# Replacements in an antibody Fv directed at a phasin domain protein

The binder covered a mostly helical surface of the target, a phasin domain-containing protein from Geobacteraceae. Nonpolar patches lay among charged side chains there, and a loop ran along one part of the site. The binder was an antibody Fv, made of VH and VL chains.

Target sequence: MVRPPQSRILRNYRSKTPSQFYTLLLRVWKCLTDNPHIPVSVWAANPELLSLFLALAAKYHEVFQRAASYASKLDIAERDVIQAQLIAYMDEIASVLEAAAVRNPEVLITSGFDLAKERRGIRASAPQASSEDAKVPGEQTQS

Starting binder: VH: QVQLKESGPGLVAPSQSLSITCTVSGFSLTDYNVNWVRQPPGKGLEWLGMITYSGSTYYNSALKSRLSISKDNSKSQVFLKMNSLHTDDTARYYCARDSNRIIHYWGQGTTLTVSS VL: DIQMTQSPASLSASVGETVTITCRASGNIEGRLAWYQQKQGKSPQLLVYYSFGLKDGVPSRFSGSGSGTQYSLKINSLQPEDFGSYYCQHNGDNSYTFGGGTKLEIK

A model of the two together, with the target as the first chain:
């Protein structure tokens, strides 16, 4: 049996400006701190991963605000270094969550990350052209 | 819904041992950590220790020689044992669920009085 | 172990005032600090995690801040339901440490 493709986390945080990154970071941070769909045991292979990420995000919050307020070159450089470190954590976190989501898609939906749209898996009917003309009667119950 | 409830002996003589049971519901002990915290009358909170989802234990270093934490996952119970009680151990004892090193949910607490 | 020094030990304020409670850590704790509220006769409740994050349902008049060894909880526009005791807590790798607490009384 062919399974439909699963939603995936977009790694779009890798290319965001600091302001866009900060907004996404805080959303993910809030969603992961005590998520009933993501119990602590999800992190068993690396038990410190999430707690280190959460702590580093708190440091980024402080440095981001200093860089925005005072615009010193040192604060801006520190913000950029921490952003790169957080991106590495988010890559690893995203992979852990994607693996956990195989049996529980709520893990991704509730994570705060941006998700790729779900697509049909194998050789599905060709995605047709534009959304405007596909007059498929009522079988369009997409997930 | 997440709930934790402590039960213990209420009154114990000095030099004896304490055993308190925390019964949890709404989550599995294989998925979350549980902490023990006490509060003497009119005083602040003191962390005693925790047991992790995998069974590892950590203790307040000042009390470690007298403390033991264990659990029974199938009964949804966590146990606190403290030996060699002093009157200074009189307090309200809480168990609390830990998510990612943050305590999110607390029990009601149970009062222990150590008195001769 | 990290020690947490919380001040003031007690504080009286009127409804509508802004109050600030502070915690100092004996070493750099890198934002690994939570704040709890405890009303008389009740269990503690989480307000703030990782120095600044508000738990869901906590009013926005509460805010946490700080870095390194110095952290603060600020309550803007104090309400009657805000009286009680407040505790900071460092969440270290192998041990947790509470501050001594602050009793907030409404005038």
């Amino acid at each position: 049996m062919v399974r439909p493709p699963q939603s995936r986390i977009l790694r779009n945080y890798r290319s965001k400006t600091p302001s866009q990154f900060y907004t996404l970071l805080l959303r993910v941070w809030k969603c992961l701190t005590d998520n009933p769909h993501i119990p602590v045991s999800v992190w068993a292979a690396n038990p410190e991963l999430l707690s280190l990420f959460l702590a580093l995000a708190a440091k980024y919050h402080e440095v981001f605000q200093r860089a925005a307020s005072y615009a010193s070159k040192l604060d801006i450089a520190e913000r950029d270094v921490i952003q790169a470190q957080l991106i590495a954590y988010m890559d690893e976190i995203a992979s852990v969550l994607e693996a956990a989501a195989v049996r529980n898609p709520e893990v991704l939906i509730t994570s705060g990350f941006d998700l790729a749209k779900e697509r049909r898996g194998i050789r599905a009917s060709a995605p047709q052209a534009s959304s405007e003309d596909a007059k498929v009667p009522g079988e369009q119950t997409q997930s | 819904q997440v709930q934790l409830k402590e039960s213990g002996p209420g009154l114990v003589a000095p030099s004896q041992s304490l055993s308190i049971t925390c019964t949890v519901s709404g989550f599995s002990l294989t998925d979350y950590n549980v902490n023990w915290v006490r509060q003497p009358p009119g005083k602040g909170l003191e962390w005693l220790g925790m047991i992790t989802y995998s069974g590892s234990t950590y203790y307040n270093s000042a009390l470690k020689s007298r403390l033991s934490i264990s659990k029974d996952n199938s009964k949804s119970q966590v146990f606190l044992k403290m030996n060699s009680l002093h009157t200074d151990d009189t307090a309200r004892y809480y168990c609390a669920r830990d998510s990612n090193r943050i305590i999110h949910y607390w029990g009601q607490g149970t009062t222990l009085t150590v008195s001769s | 172990d990290i020690q947490m020094t919380q001040s003031p030990a007690s504080l009286s304020a009127s409804v509508g005032e802004t109050v600030t409670i502070t915690c100092r850590a004996s070493g750099n704790i890198e934002g690994r600090l939570a704040w709890y509220q405890q009303k008389q006769g009740k269990s503690p409740q989480l307000l703030v995690y990782y120095s600044f994050g508000l738990k869901d349902g906590v009013p926005s008049r509460f805010s946490g801040s700080g870095s390194g060894t110095q952290y603060s909880l600020k309550i803007n526009s104090l309400q009657p339901e805000d009286f009680g005791s407040y505790y900071c807590q460092h969440n270290g790798d192998n041990s947790y440490t509470f501050g001594g607490g602050t009793k907030l009384e409404i005038k």

The structures and outcomes described here came from a model's predictions of the interface, and none was measured at the bench. A script chose the replacements, and each variant was built on and compared with the current lead, initially the starting binder. Numbering is sequential along each chain. Binder residues carry VH or VL, and all other residues belong to the target.

Variant 1. VH N100I came with VL R32E. The asparagine, in CDR-H3, had hydrogen-bonded to the T33 backbone and packed against L50, while the CDR-L1 arginine had rested on A55. The pair was predicted to be severely damaging, and no reliable binding arrangement emerged. Isoleucine cannot make that side-chain hydrogen bond and glutamate reverses a charge, so either could have been responsible.

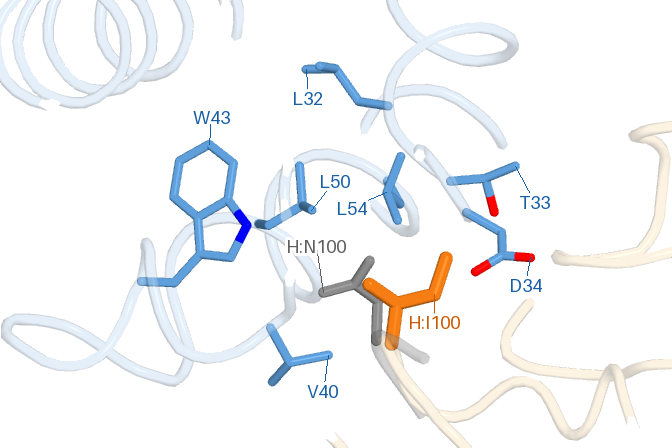
VH N100I overlaid on the lead's pose near T33, L50 and L54, with the old side chain gray, the new one orange and target residues blue. Dashes in these pictures mark polar contacts in a single prediction; the discussion ignores those that don't recur across predictions.

Variant 2. In VH H104D/VL E30F, the CDR-H3 histidine had lain against D34, and the CDR-L1 glutamate had only grazed A55. The prediction was heavily damaging. VL F30 also just grazed A55, but VH D104 now sat near the like charge of D34, making repulsion a plausible cause. VH D31 and VH Y53 also lost some contact with P39, V40 and S41.

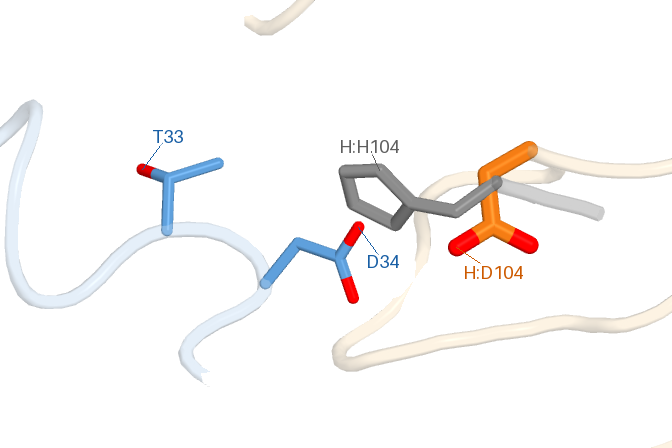
VH H104D beside T33 and D34.

Variant 3. VH N100L/VL Y50W replaced the asparagine at T33 and L50, along with a CDR-L2 tyrosine that had covered W29, L54 and A55. Together they were predicted to be very damaging. The model could not place the binder with confidence. Leucine may have removed a useful polar contact, or tryptophan may have been too bulky.

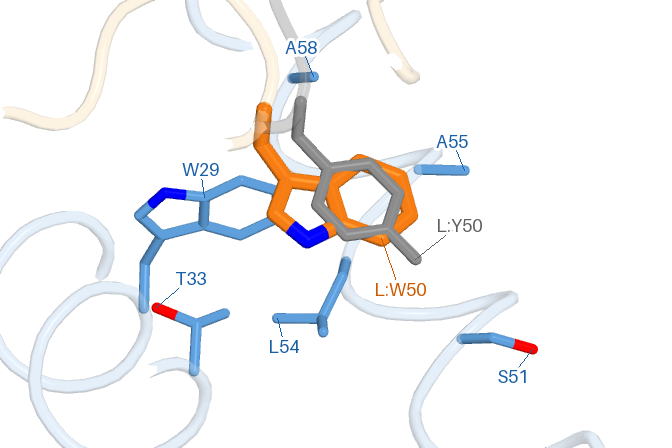
VL Y50W among W29, L54, A55 and A58.

Variant 4. VH T30Q altered a CDR-H1 residue that had brushed S41, and VL Y50T altered the tyrosine on W29, L54 and A55. This combination was predicted to be strongly damaging. VH Q30 stayed peripheral, while VL T50 kept W29 and L54 but missed A55. VH R101 came away from S51, although VH H104 gained a hydrogen bond to D34. Threonine probably covered too little of the nonpolar patch.

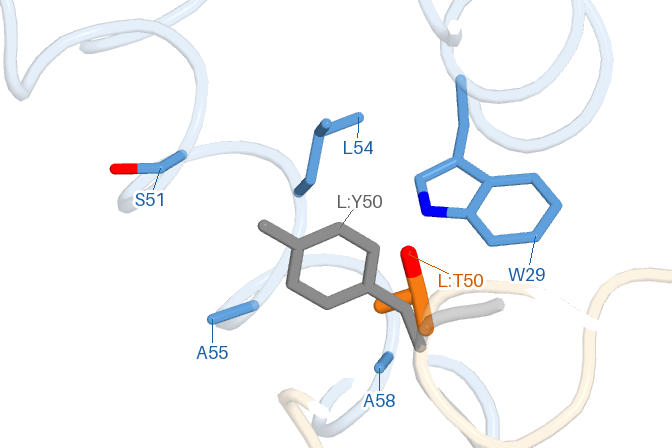
VL Y50T with W29, L54 and A55.

Variant 5. VL Y49Q/VL F52N changed a framework tyrosine that had packed against W29 and T33, and a CDR-L2 phenylalanine that had touched L26, W29, A58 and H61. The predicted effect was severely damaging, leaving no dependable docking geometry. Amides likely made poor substitutes for both rings around W29, though their separate effects remained unknown.

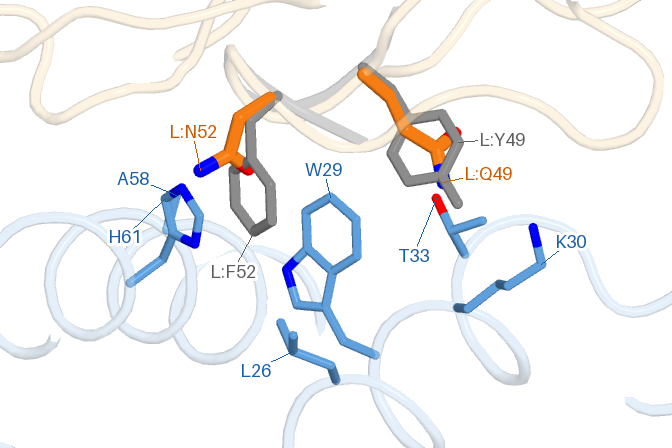
VL Y49Q/VL F52N overlaid on the lead's pose near L26, W29, T33, A58 and H61.

Variant 6. VH D31G was paired with VL Y50L. The CDR-H1 aspartate had packed against P39 and hydrogen-bonded to S41 and the V40 backbone, and the tyrosine had spanned W29, L54 and A55. The model predicted the pair to be damaging. VH G31 kept only the backbone bond, VL L50 fell short of A55, and VH R101 left S51. Reduced coverage at either replaced position could explain the result.

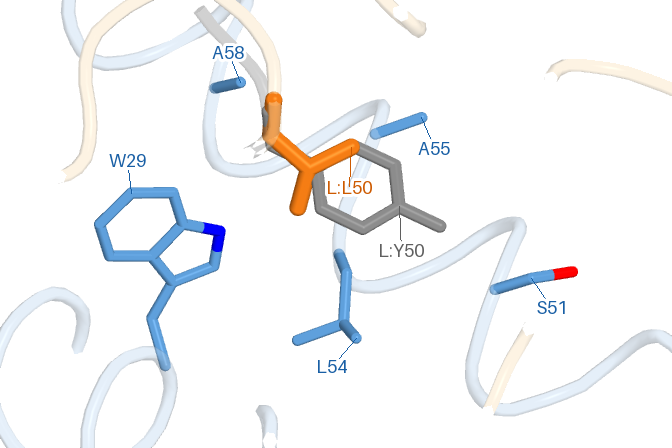
VL Y50L with W29, L54 and A55.

Variant 7. VH R101P changed the CDR-H3 arginine that had formed a salt bridge with E48 and leaned on S51. On its own, it was predicted to be severely damaging, and the complex had no well-defined arrangement. Proline removes the charge and also restricts the backbone, so the cost may have come from the lost salt bridge, a distorted loop or both.

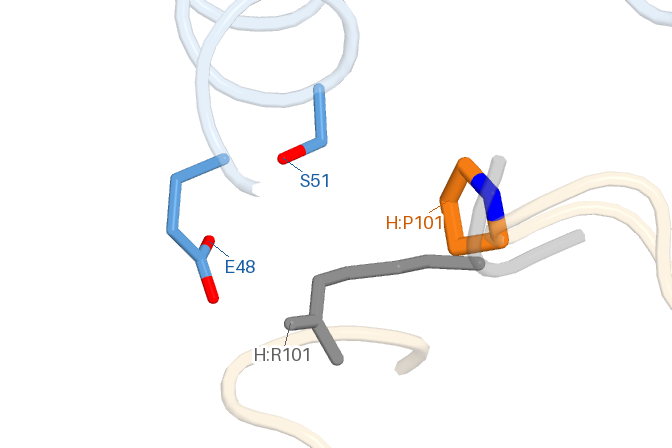
VH R101P near E48 and S51.

Variant 8. VH H104D/VL G53P replaced the histidine against D34 and a CDR-L2 glycine that had skimmed W29. Prediction again indicated a very damaging pair, this time without a trustworthy placement. Repulsion from D34 would fit both variants carrying this aspartate, but proline might also have strained CDR-L2.

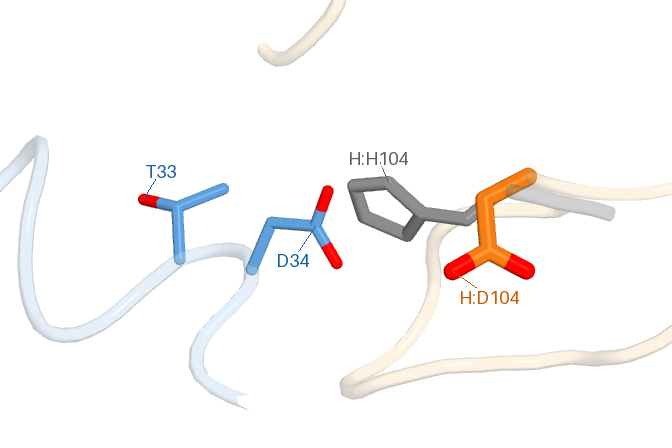
VH H104D with T33 and D34.

Variant 9. VL R32S shortened the arginine resting on A55. This was predicted to be damaging. The serine scarcely reached A55, which suggested that arginine's long side chain had supplied useful packing, although loss of its charge could also have mattered.

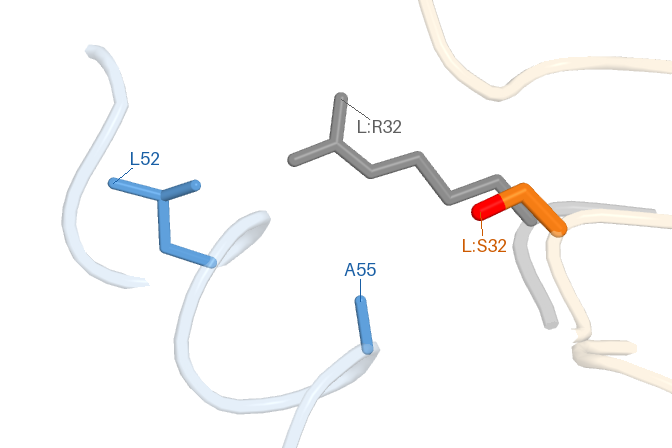
VL R32S near L52 and A55.

Variant 10. VH H104W enlarged the ring lying against D34. The replacement was predicted to be advantageous, and this variant became the current lead. Tryptophan covered both T33 and D34, while VH N100 gained L54 and VL Y50 gained A58. A broad, uncharged ring apparently suited this spot. The contacts with P39, V40 and S41 lost in variant 2 disappeared here too, so their loss alone probably did not explain that earlier result.

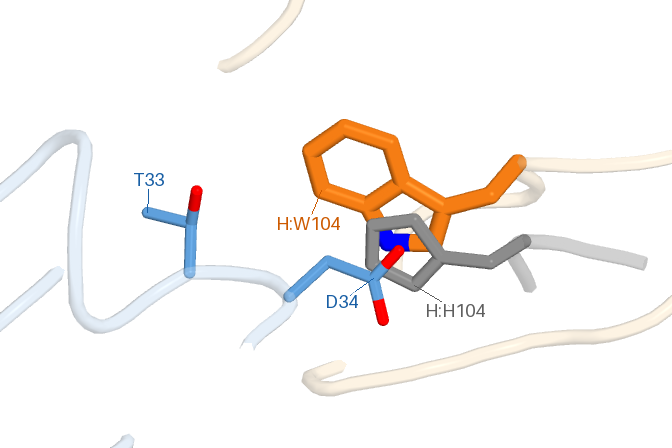
VH H104W beside T33 and D34.

Variant 11. In VH Y53L/VL F52K, the CDR-H2 tyrosine had packed against V40, and the phenylalanine against L26, W29, A58 and H61. The predicted outcome was heavily damaging. The binder docked differently, with VL K52 forming a salt bridge to E48 and VH L53 grazing distant E132, D133 and K135. A charge probably suited the phenylalanine's largely nonpolar site poorly, though the leucine may have contributed.

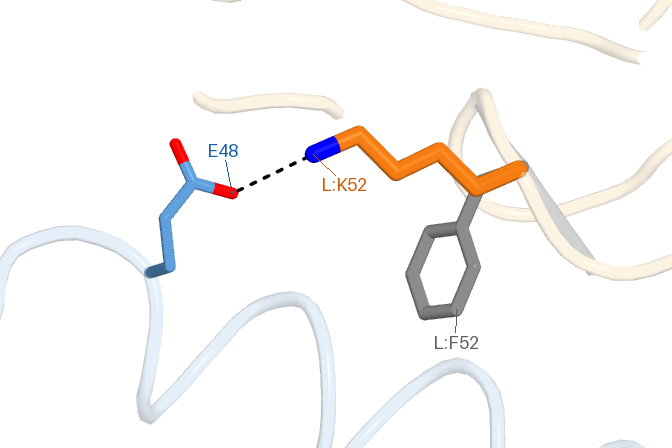
VL F52K near E48, with the lead overlaid on the variant's pose.

Variant 12. VH Y32P/VH Y53D replaced a CDR-H1 tyrosine that, in the current lead, had lightly touched D34, N35 and P36, and the tyrosine on V40. This was predicted to be strongly damaging, with no convincing bound structure. Proline may have bent CDR-H1, and aspartate would be an awkward neighbor for nonpolar V40.

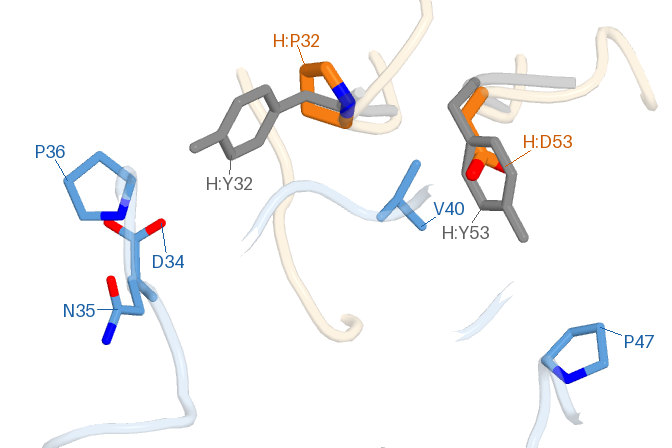
VH Y32P/VH Y53D overlaid on the lead's pose near D34, N35, P36 and V40.

Variant 13. VH D98E/VL G31Y changed positions in CDR-H3 and CDR-L1 that had made no consistent target contact. The pair was predicted to be advantageous and was carried into the new lead. VH E98 merely brushed V40, whereas VL Y31 packed against A58, K59 and E62 and hydrogen-bonded to E62. VH D31 recovered P39 and made backbone bonds with V40 and S41, while VL Y50 lost A58. Tyrosine's ring and hydroxyl plausibly suited this partly charged helix surface, but neither replacement was tested alone.

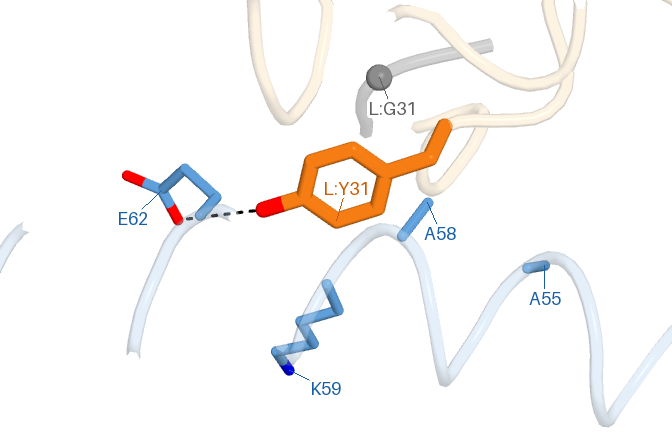
VL G31Y with A58, K59 and E62.

Variant 14. VH T30R/VL Y49R replaced the threonine at the edge of S41 and the tyrosine against W29 and T33. The pair was predicted to be tolerated, with essentially no change, so the lead stayed as it was. VH R30 remained peripheral, and VL R49 kept both packing partners and added a hydrogen bond to T33. That gain may have been offset when VH N100 left L54 and VH Y105 lost a hydrogen bond to D34.

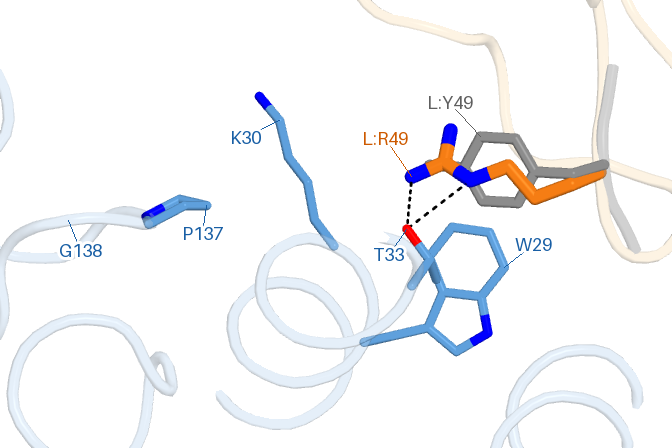
VL Y49R near W29, K30 and T33.

Variant 15. VH T52W/VH Y53F altered neighbors in CDR-H2. The threonine had lacked a steady contact, and the tyrosine now lay across V40, S41 and A44. Predicted to be advantageous, both replacements entered the lead. VH F53 kept the same partners, VH W52 lightly touched P47 and E48, and VH N100 lost L54. These small contact changes did not readily explain the improvement.

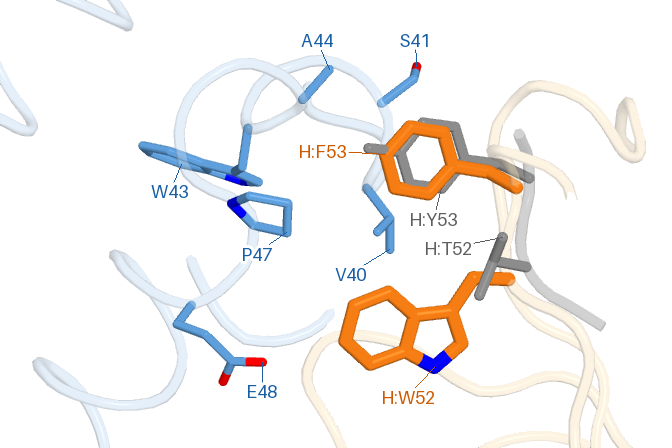
VH T52W/VH Y53F near V40, S41, A44, P47 and E48.

Variant 16. VH E98Y replaced the glutamate that had brushed V40. The prediction was damaging, and the current lead was retained. Tyrosine made no closer contact. VH N100 regained L54, but VH S99 lost its hydrogen bond to D34, suggesting that the larger residue disturbed CDR-H3.

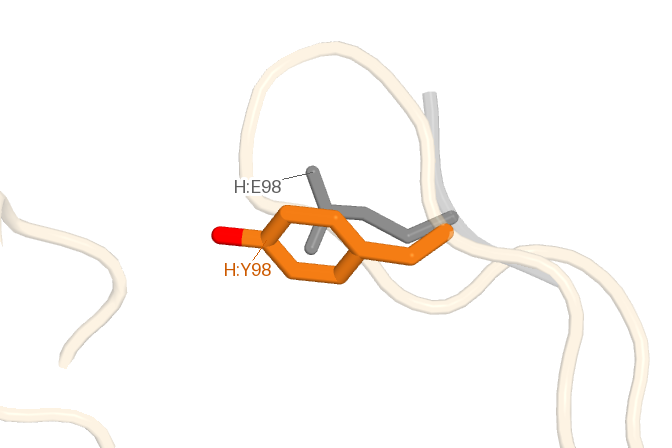
VH E98Y, with no target residue close enough to be drawn.

The best design was variant 15, carrying VH T52W/Y53F/D98E/H104W and VL G31Y. It was predicted to be far better than the starting binder, and its interface was modelled with confidence.

Final binder: VH: QVQLKESGPGLVAPSQSLSITCTVSGFSLTDYNVNWVRQPPGKGLEWLGMIWFSGSTYYNSALKSRLSISKDNSKSQVFLKMNSLHTDDTARYYCARESNRIIWYWGQGTTLTVSS VL: DIQMTQSPASLSASVGETVTITCRASGNIEYRLAWYQQKQGKSPQLLVYYSFGLKDGVPSRFSGSGSGTQYSLKINSLQPEDFGSYYCQHNGDNSYTFGGGTKLEIK

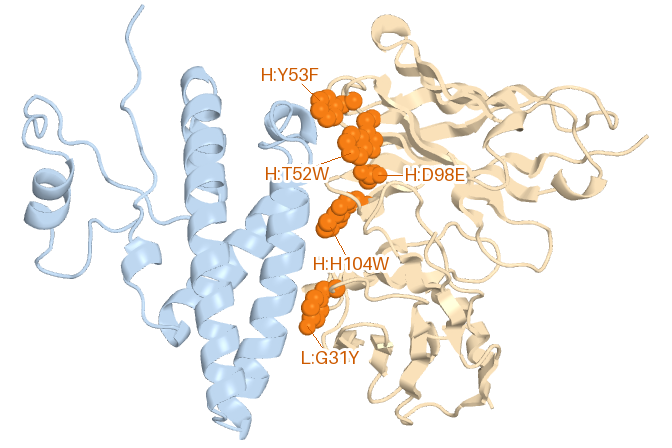
The final complex, with the target pale blue, the binder pale orange and side chains that differ from the start as orange spheres.

The predictions favored aromatic coverage of the target's helices. VL Y50 and VL F52 covered the patch around W29, L54, A55 and A58, and VL Y31 extended that coverage to K59 and E62. Long side chains suited VL 32 and VL 49, where arginine could stand in for tyrosine. Rings also suited VH 53, against V40, and VH 104, where tryptophan was the only gain traced to a single replacement.

The favored design also answered the target's charges. VH R97, VH S99 and VH Y105 engaged D34, VH R101 paired with E48, and VL E30 and VL D56 met K59 and K30. VH D31 held the stretch from P39 to S41.

The predictions argued against proline at VH 101, serine at VL 32 and tyrosine at VH 98. With less certainty, because these came in pairs, they disfavored an acid facing D34, proline in other contact loops, aliphatic replacements for VH N100, and loss of the native rings at VL 50 or VL 52.